Mutations in a minibinder against ribonuclease P protein component

The target is the ribonuclease P protein component from Kallipyga, or possibly one domain of it.

Target sequence: MDGKQTWPQEVRLRKNEDFNRVYRKGKSAFNRDFQIVGCKNSGGSTRFGISLSKKFGKAHDRNRMKRQIKEIIRQNRESFPRGFDFVILPRLKAKEQNYQWLEKSLFHCLSFWSPKKQ

Starting binder sequence: QTEAQKFLEFMADLFDEFMSEGDLNRKSLKRLAKRMKKAFEKYVKKTGDKELLKNIYKQFMDALKELMEELEAEQ

Folding the sequences together gives this model.
């Protein structure tokens, strides 16, 4: 069995303290569809959390968006910077977009992201 | 869901409301900045932990500063 692309538990931010560390120390990037907040972790695998406002939409809208973002991450794991924790917040505009647009837009937003502000 | 996450989501909602209205100018940006400051003060009072929320607040204020600079560069 060769390696498979999966969404294992270690890819997922789970603990409140890890989310709070990202919020306390992280740097943001914005575009029309996303905000990405990220900070360096202790050298482990890059991990991801998804934050969605209640105002984003009904439960089915929120669940669909989460599934699409999880799939984008699963398909593109190696394209993310290593050793970081990210929280991804889809903005209201993202609800109108299809998967291919969302994938392109997420990486467009990531291209503005930096762990340091100079 | 933590209080910092709720604050992040609230700030993002304010930003989305602003962008959806289509009136991007100095006056409306200053109004948004005031709303964001008021939200920050409210959440600091609610949580008692300014340092937790301060970085999120700064990230949004920096985003607004960049928008203001873009508006000024057009003239």
């Amino acid at each position: 069995m060769d390696g498979k692309q999966t969404w294992p538990q270690e890819v997922r931010l789970r603990k409140n303290e890890d989310f709070n560390r990202v919020y306390r120390k992280g740097k943001s990037a914005f575009n029309r569809d996303f905000q990405i907040v990220g900070c360096k972790n202790s050298g482990g695998s890059t991990r991801f959390g998804i934050s969605l406002s209640k105002k984003f939409g009904k439960a089915h809208d929120r669940n669909r968006m989460k599934r699409q973002i999880k799939e984008i991450i699963r398909q593109n794991r190696e394209s993310f910077p290593r050793g970081f924790d990210f929280v991804i917040l889809p903005r209201l505009k993202a609800k109108e977009q299809n998967y291919q647009w969302l994938e392109k837009s997420l990486f467009h937003c990531l291209s503005f992201w930096s762990p340091k502000k100079q | 869901q933590t209080e910092a996450q709720k604050f992040l989501e609230f700030m993002a909602d304010l930003f989305d409301e602003f962008m959806s209205e289509g009136d991007l100018n100095r006056k409306s940006l200053k109004r948004l900045a005031k709303r964001m400051k008021k939200a920050f003060e409210k959440y600091v009072k609610k949580t008692g932990d300014k340092e937790l929320l301060k970085n999120i607040y700064k990230q949004f204020m920096d985003a607004l500063k960049e928008l203001m600079e873009e508006l000024e560069a057009e003239q």

Every structure and every effect on binding described here comes from computation, not from measurement.

The first variant carries R26P, in helix 2 of the binder, and is predicted to bind about as well as the starting design. Neither arginine nor proline makes a lasting contact with the target here, which probably explains the indifference. The starting design remains the incumbent, the best design so far and the one on which each new variant is built.

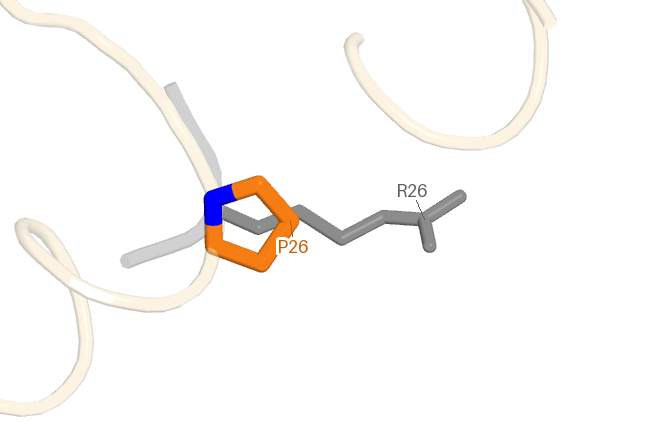
R26P, with the old side chain in gray and the new one in orange; target residues, blue in the close-ups, are here too distant to be drawn. Each close-up shows one of several predicted models, with close polar atoms joined by dashes; only those that persist from model to model count as bonds in the text.

Combining A4N, E9D, D16E and M19V, all in helix 1, gives a large predicted loss. In the incumbent, binder Ala4 rests on target Tyr23, and binder Glu9 hydrogen-bonds to target Ser51 while lying against target Leu52 and Ser53. Binder Asp16 forms a salt bridge with target Arg91, which binder Met19 only grazes. The variant cannot be placed reliably on the target, so its contacts are unknown. Both acid swaps keep the charge but alter the reach, which could misalign polar contacts, although no single mutation can be blamed. None is kept.

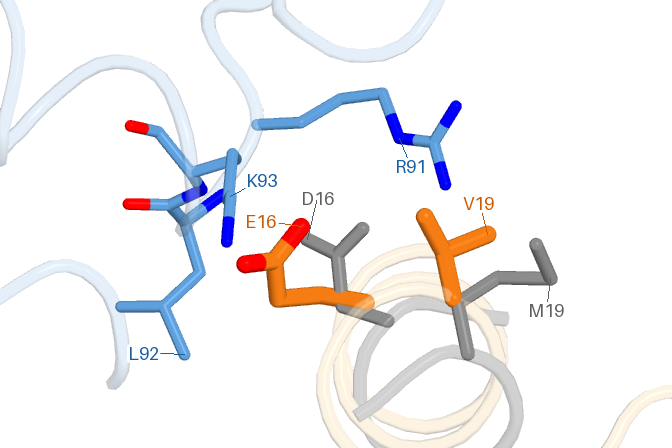
D16E and M19V, overlaid on the incumbent's pose, with target Arg91, Leu92 and Lys93.

With L8W, D13Q, L52E and F60V, the binder is far less likely to bind, by the model. Binder Leu8 originally sits against target Tyr23 and Leu89, and binder Asp13 hydrogen-bonds to target Ser53 beside Lys55. In helix 3, binder Leu52 meets target Asn20 and Arg24, while binder Phe60 covers target Phe30 and Gln35. No dependable arrangement emerges for the variant. Tryptophan may crowd its site and valine may leave a gap, but these effects cannot be separated from the others. The incumbent stands.

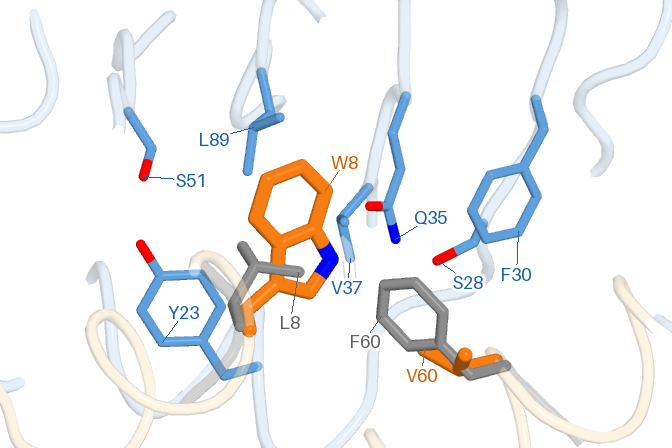
L8W and F60V, overlaid on the incumbent's pose, with target residues including Tyr23, Phe30, Gln35 and Leu89.

D49L, in the binder loop before helix 3, is expected to reduce affinity sharply. Binder Asp49 forms a salt bridge with target Arg24, whereas leucine finds no stable partner. The hydrogen bond from binder Gln5 to target Tyr23 also disappears. The likeliest reading is that this loop needs a negative charge to pair with the arginine, which a hydrocarbon side chain of similar size cannot supply. Asp49 stays.

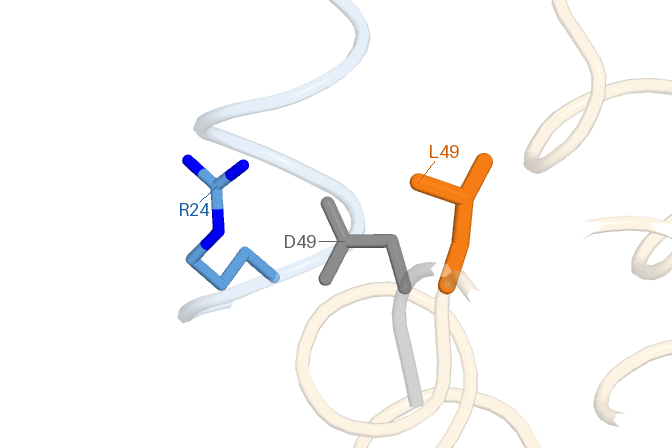
D49L beside target Arg24.

The helix 1 mutation D16N is predicted to make binding far worse. Binder Asp16 lies against target Arg91 and Leu92, forming a salt bridge with the former and a hydrogen bond to the backbone of the latter. With asparagine, the binder's position on the target becomes uncertain. Asparagine has nearly the same shape as aspartate, but it is neutral and replaces an acceptor oxygen with a donor group. This suggests that the carboxylate itself is what the site needs, and the mutation is dropped.

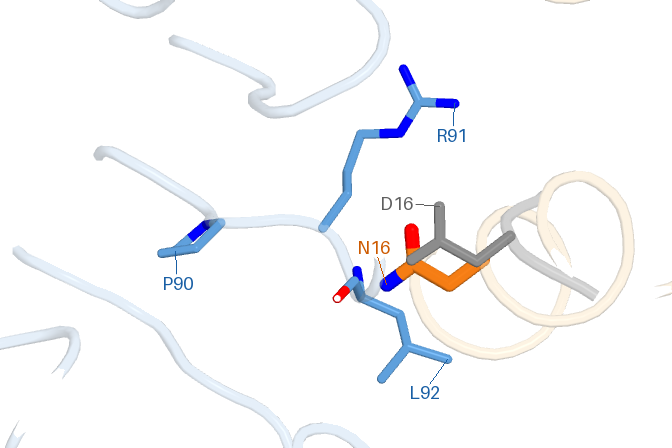
D16N with target Pro90, Arg91 and Leu92.

E9Y, F15Y, E17D and L52F together bring a large predicted loss. The incumbent's Glu9 hydrogen-bonds to target Ser51, its Phe15 leans on target Arg91, and its Leu52 touches target Asn20 and Arg24. Binder Glu17 has no regular target partner. The variant yields no trustworthy complex. Larger aromatic side chains may be hard to fit at these interface positions, but the contacts cannot settle the cause. The set is discarded.

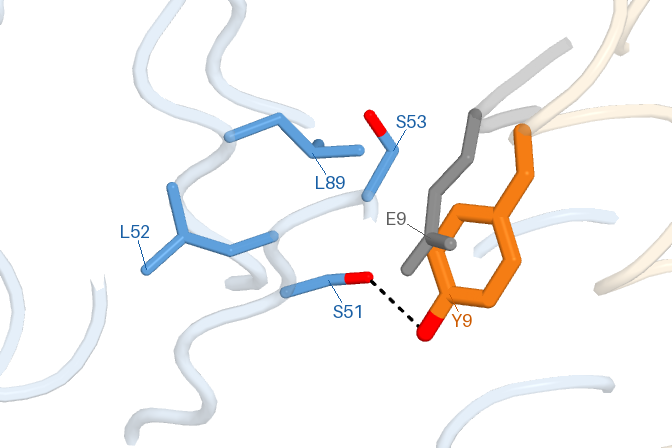
E9Y with target Ser51, Leu52, Ser53 and Leu89.

A variant with D16Y, M19W, F60L and D62Q is much less likely to bind, by the model. It removes the binder's salt bridge to target Arg91 and the aromatic ring that meets target Phe30 and Gln35. Of the other binder residues replaced, Met19 only brushes target Arg91 and Asp62 makes no lasting contact. The new contacts cannot be read with confidence. Given the D16N result, losing Asp16 could be enough to explain the outcome, though the other mutations may add to it. The starting design is still the incumbent.

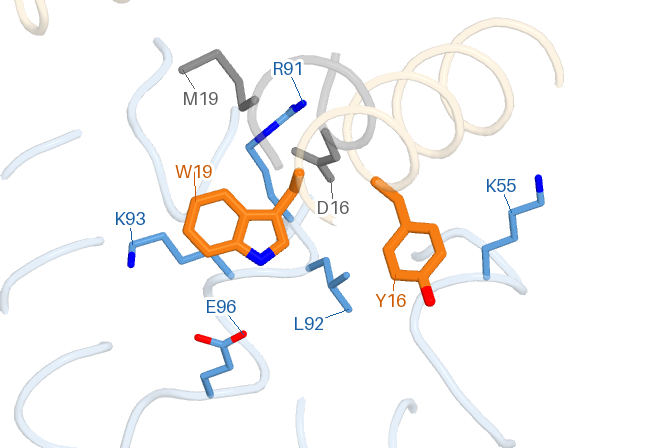
D16Y and M19W with target Lys55, Arg91, Leu92, Lys93 and Glu96.

D62Y, in helix 3, is expected to enhance affinity. Where binder Asp62 has no consistent contact, tyrosine just reaches Gln118 at the target's C terminus. The larger ring may offer some extra surface at the edge of the interface, although so light a touch does not fully explain the gain. This variant becomes the incumbent.

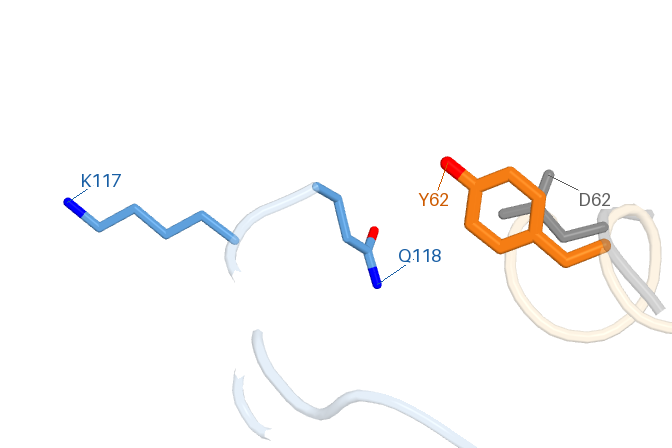
D62Y with target Lys117 and Gln118.

Adding E51K in helix 3 gives a design that is predicted to bind worse. Binder residue 51 only skims target Arg24, whether it is glutamate or lysine, so direct contacts do not account for the difference. A plausible cause is electrostatic, since the mutation turns a negative charge near that arginine into a positive one. Glu51 is retained.

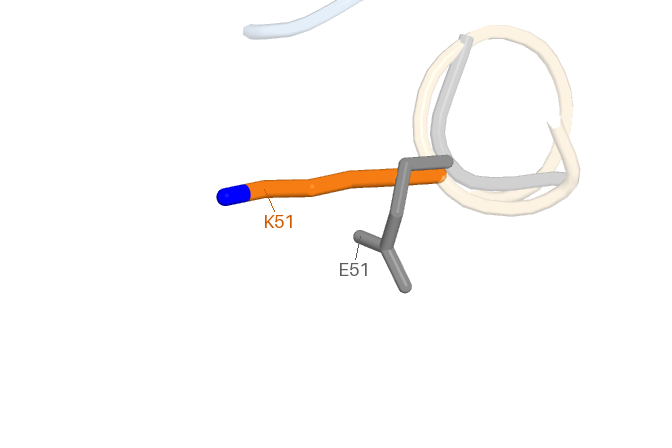
E51K, with no target residue near enough to be drawn.

The combination of E9L, A12S, M19E and L52I is predicted to bind better. Binder Leu9 gives up the glutamate's hydrogen bond to target Ser51 but still lies against target Leu52 and Ser53. Binder Ser12 loses the alanine's contact with target Leu89. Binder Glu19 forms a salt bridge with target Arg91, which methionine hardly reached. Binder Ile52 fits against target Asn20, Tyr23 and Arg24, where the incumbent's leucine meets only Asn20.

Elsewhere, binder Asn55 gains a hydrogen bond to the backbone of target Arg24, and binder Tyr62 settles onto target Gln118. Target Tyr23 loses its contact with binder Ala4 and its hydrogen bond with binder Gln5. The new charge pair and the broader packing of isoleucine are reasonable sources of the gain, but neither is tested alone. All four mutations join Tyr62 in the new incumbent.

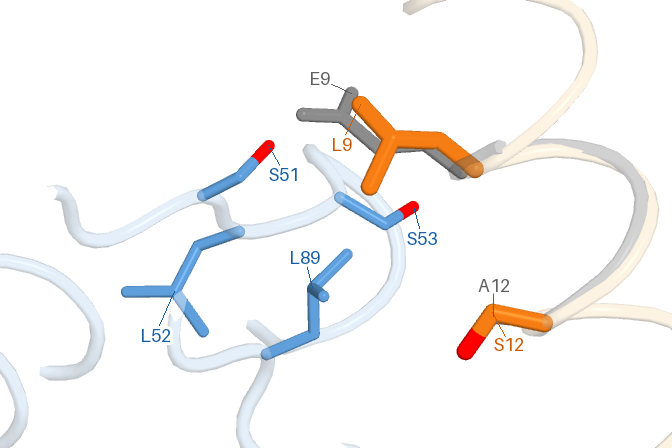
E9L and A12S with target Ser51, Leu52, Ser53 and Leu89.

Q5S, L8M, L9W and N55E are together expected to reduce affinity greatly. In the incumbent, binder Gln5 touches target Tyr23 and now hydrogen-bonds to target Ser51, while binder Leu8 and Leu9 provide nonpolar packing nearby. Binder Asn55 hydrogen-bonds to the target backbone at Tyr23, Arg24 and Gly26. The variant has no well-defined placement. Glutamate cannot donate hydrogen bonds as an amide does, serine is shorter than glutamine, and tryptophan is much bulkier than leucine, so several causes are possible. Nothing is carried forward.

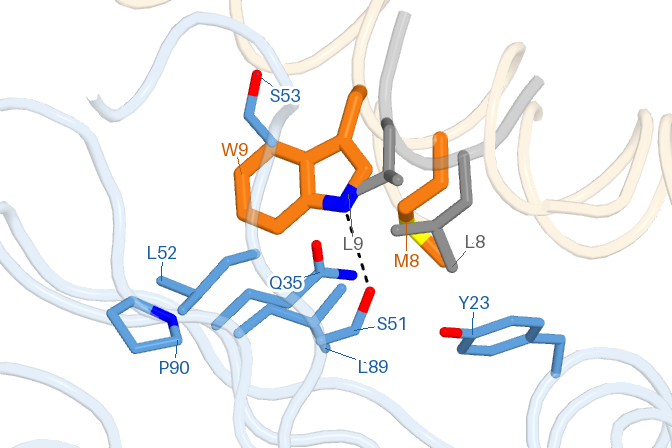
L9W and L8M with target residues including Tyr23, Ser51, Leu52, Ser53 and Leu89.

On its own, L8F in helix 1 produces a predicted loss. Binder Phe8 keeps the leucine's contacts with target Tyr23 and Leu89 and extends to target Gln35 and Val37. Binder Ser12 also comes to rest on target Leu89. The added contacts do not explain the result. The rigid ring may fit this site less comfortably than leucine, since touching more residues need not mean packing better. Leu8 stays.

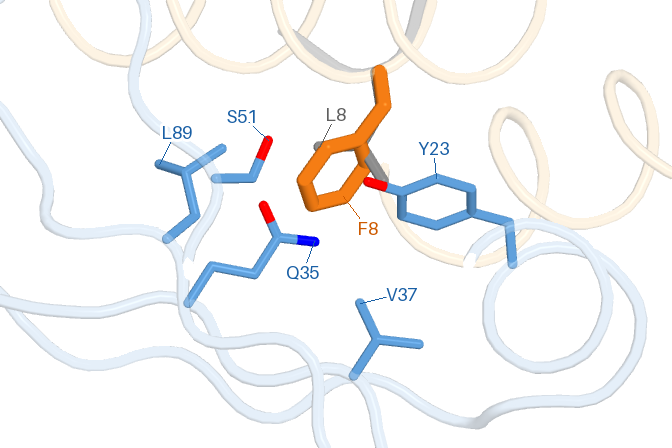
L8F with target Tyr23, Gln35, Val37, Ser51 and Leu89.

Introducing L9M, I56D, Q59E and F60Y leaves the design far less likely to bind, by the model. Beforehand, binder Leu9 contacts target Leu52 and Ser53, and binder Ile56 sits on target Tyr23. Binder Gln59 lies along target Lys27 and Ser28, hydrogen-bonding to the serine's backbone, and binder Phe60 meets target Phe30 and Gln35. The variant's complex is too uncertain to interpret. Burying a charged aspartate in place of isoleucine could be costly, as could losing the glutamine's amide, but neither change is isolated. The incumbent is unchanged.

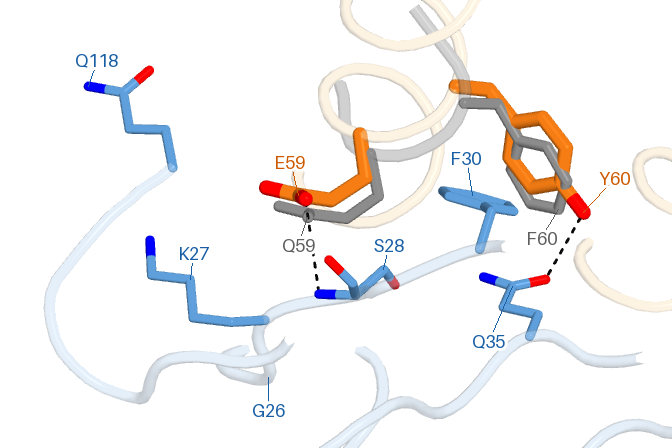
Q59E and F60Y with target residues including Lys27, Ser28, Phe30 and Gln35.

The variant carrying G22A, K50P, F60I and Y62D is predicted to bind worse. Binder positions 22, in a loop, and 50, in helix 3, have no stable target contact before or after. Binder Ile60 loses the phenylalanine's packing with target Phe30 and Gln35, and binder Asp62 loses the tyrosine's contact with target Gln118. New contacts, from binder Ala4 to target Tyr23 and from binder Gln5 to target Phe19, apparently do not compensate. Removing the aromatic rings is a likely cause, consistent with the earlier D62Y result, though proline could also alter the helix. These mutations are set aside.

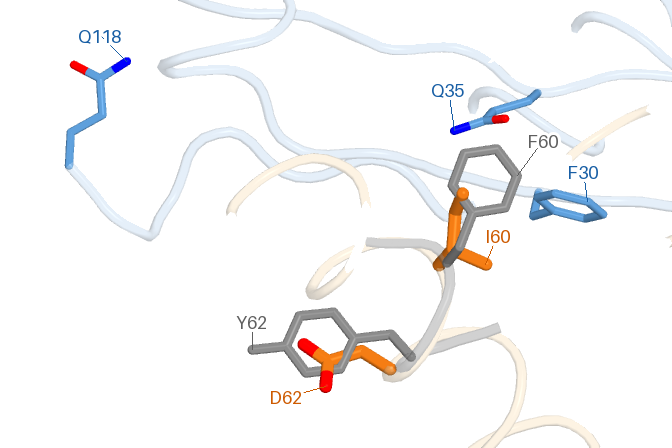
F60I and Y62D with target Phe30, Gln35 and Gln118.

F15L, in helix 1, leaves predicted binding essentially unchanged. Binder Phe15 makes only glancing contact with target Arg91 in the incumbent, while leucine sits against both Arg91 and Phe30 of the target. Either hydrophobic side chain seems to serve here, and the incumbent keeps Phe15.

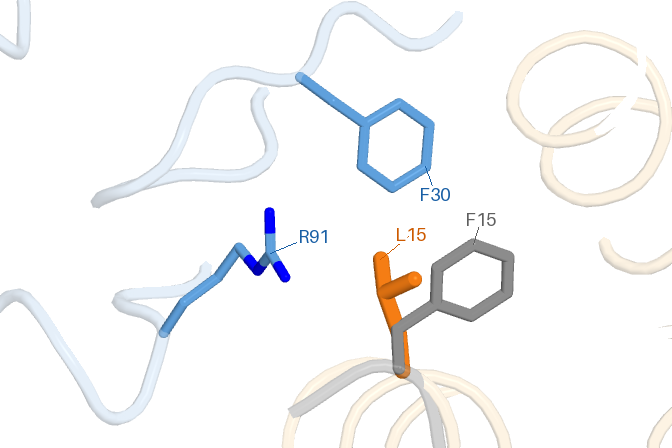
F15L with target Phe30 and Arg91.

K58R, in helix 3, brings neither a predicted gain nor a loss. Binder Lys58 lies close to the like charge of target Lys27, whereas arginine has no persistent target contact. The positive charge remains, so any relief from repulsion is probably small. The mutation is not adopted.

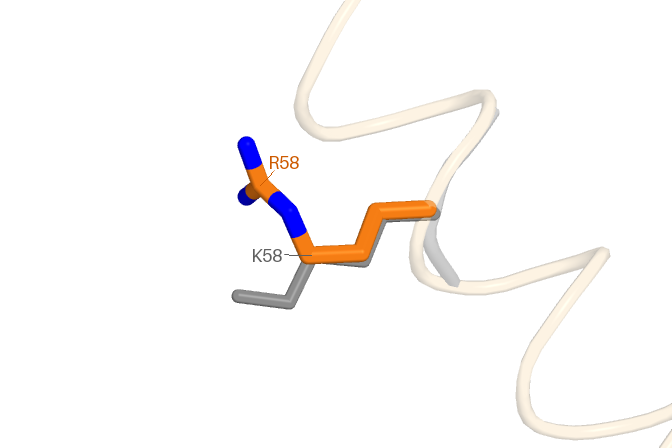
K58R, with no target residue close enough to be shown.

The best design overall carries E9L, A12S, M19E, L52I and D62Y. It is predicted to bind far better than the starting design, and its interface is modelled with confidence.

Final binder sequence: QTEAQKFLLFMSDLFDEFESEGDLNRKSLKRLAKRMKKAFEKYVKKTGDKEILKNIYKQFMYALKELMEELEAEQ

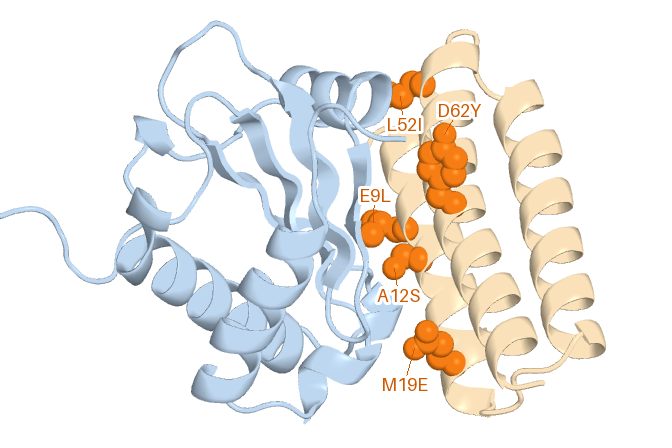
The whole final complex, with the target in pale blue, the binder in pale orange and the side chains that differ from the start as orange spheres.

The predictions favor a binder that presents helices 1 and 3 to this target and meets its arginines with acidic side chains. The clearest evidence is for binder Asp16 against target Arg91 and binder Asp49 against target Arg24, since replacing either alone with a neutral residue causes a large predicted loss. Binder Glu19 fits the same pattern, though it arrives with other mutations, and glutamate is preferred to lysine at binder position 51.

Between these charge pairs, the predictions favor hydrophobic side chains of suitable size. Binder Leu8, Ile52 and Ile56 gather around target Tyr23, with leucine preferred to phenylalanine at position 8, and binder Leu9 lies on target Leu52 and Ser53. Binder Phe60 covers target Phe30 and Gln35, and every variant replacing it fares worse, although always with other mutations present. Tyrosine is preferred to aspartate at binder position 62, near target Gln118. The best design also keeps the amides of binder Asn55 and Gln59, which bond to the target backbone, and binder Asp13, which bonds to target Ser53, but their separate contributions are untested.

Binder positions 15, 26 and 58 tolerate the single mutations tried without a predicted benefit. By the model, the changes to avoid are neutralizing binder Asp16 or Asp49, adding positive charge near target Arg24, putting a bulky ring at binder position 8, and replacing several of the residues that carry the interface in ways that disrupt their packing or hydrogen bonds.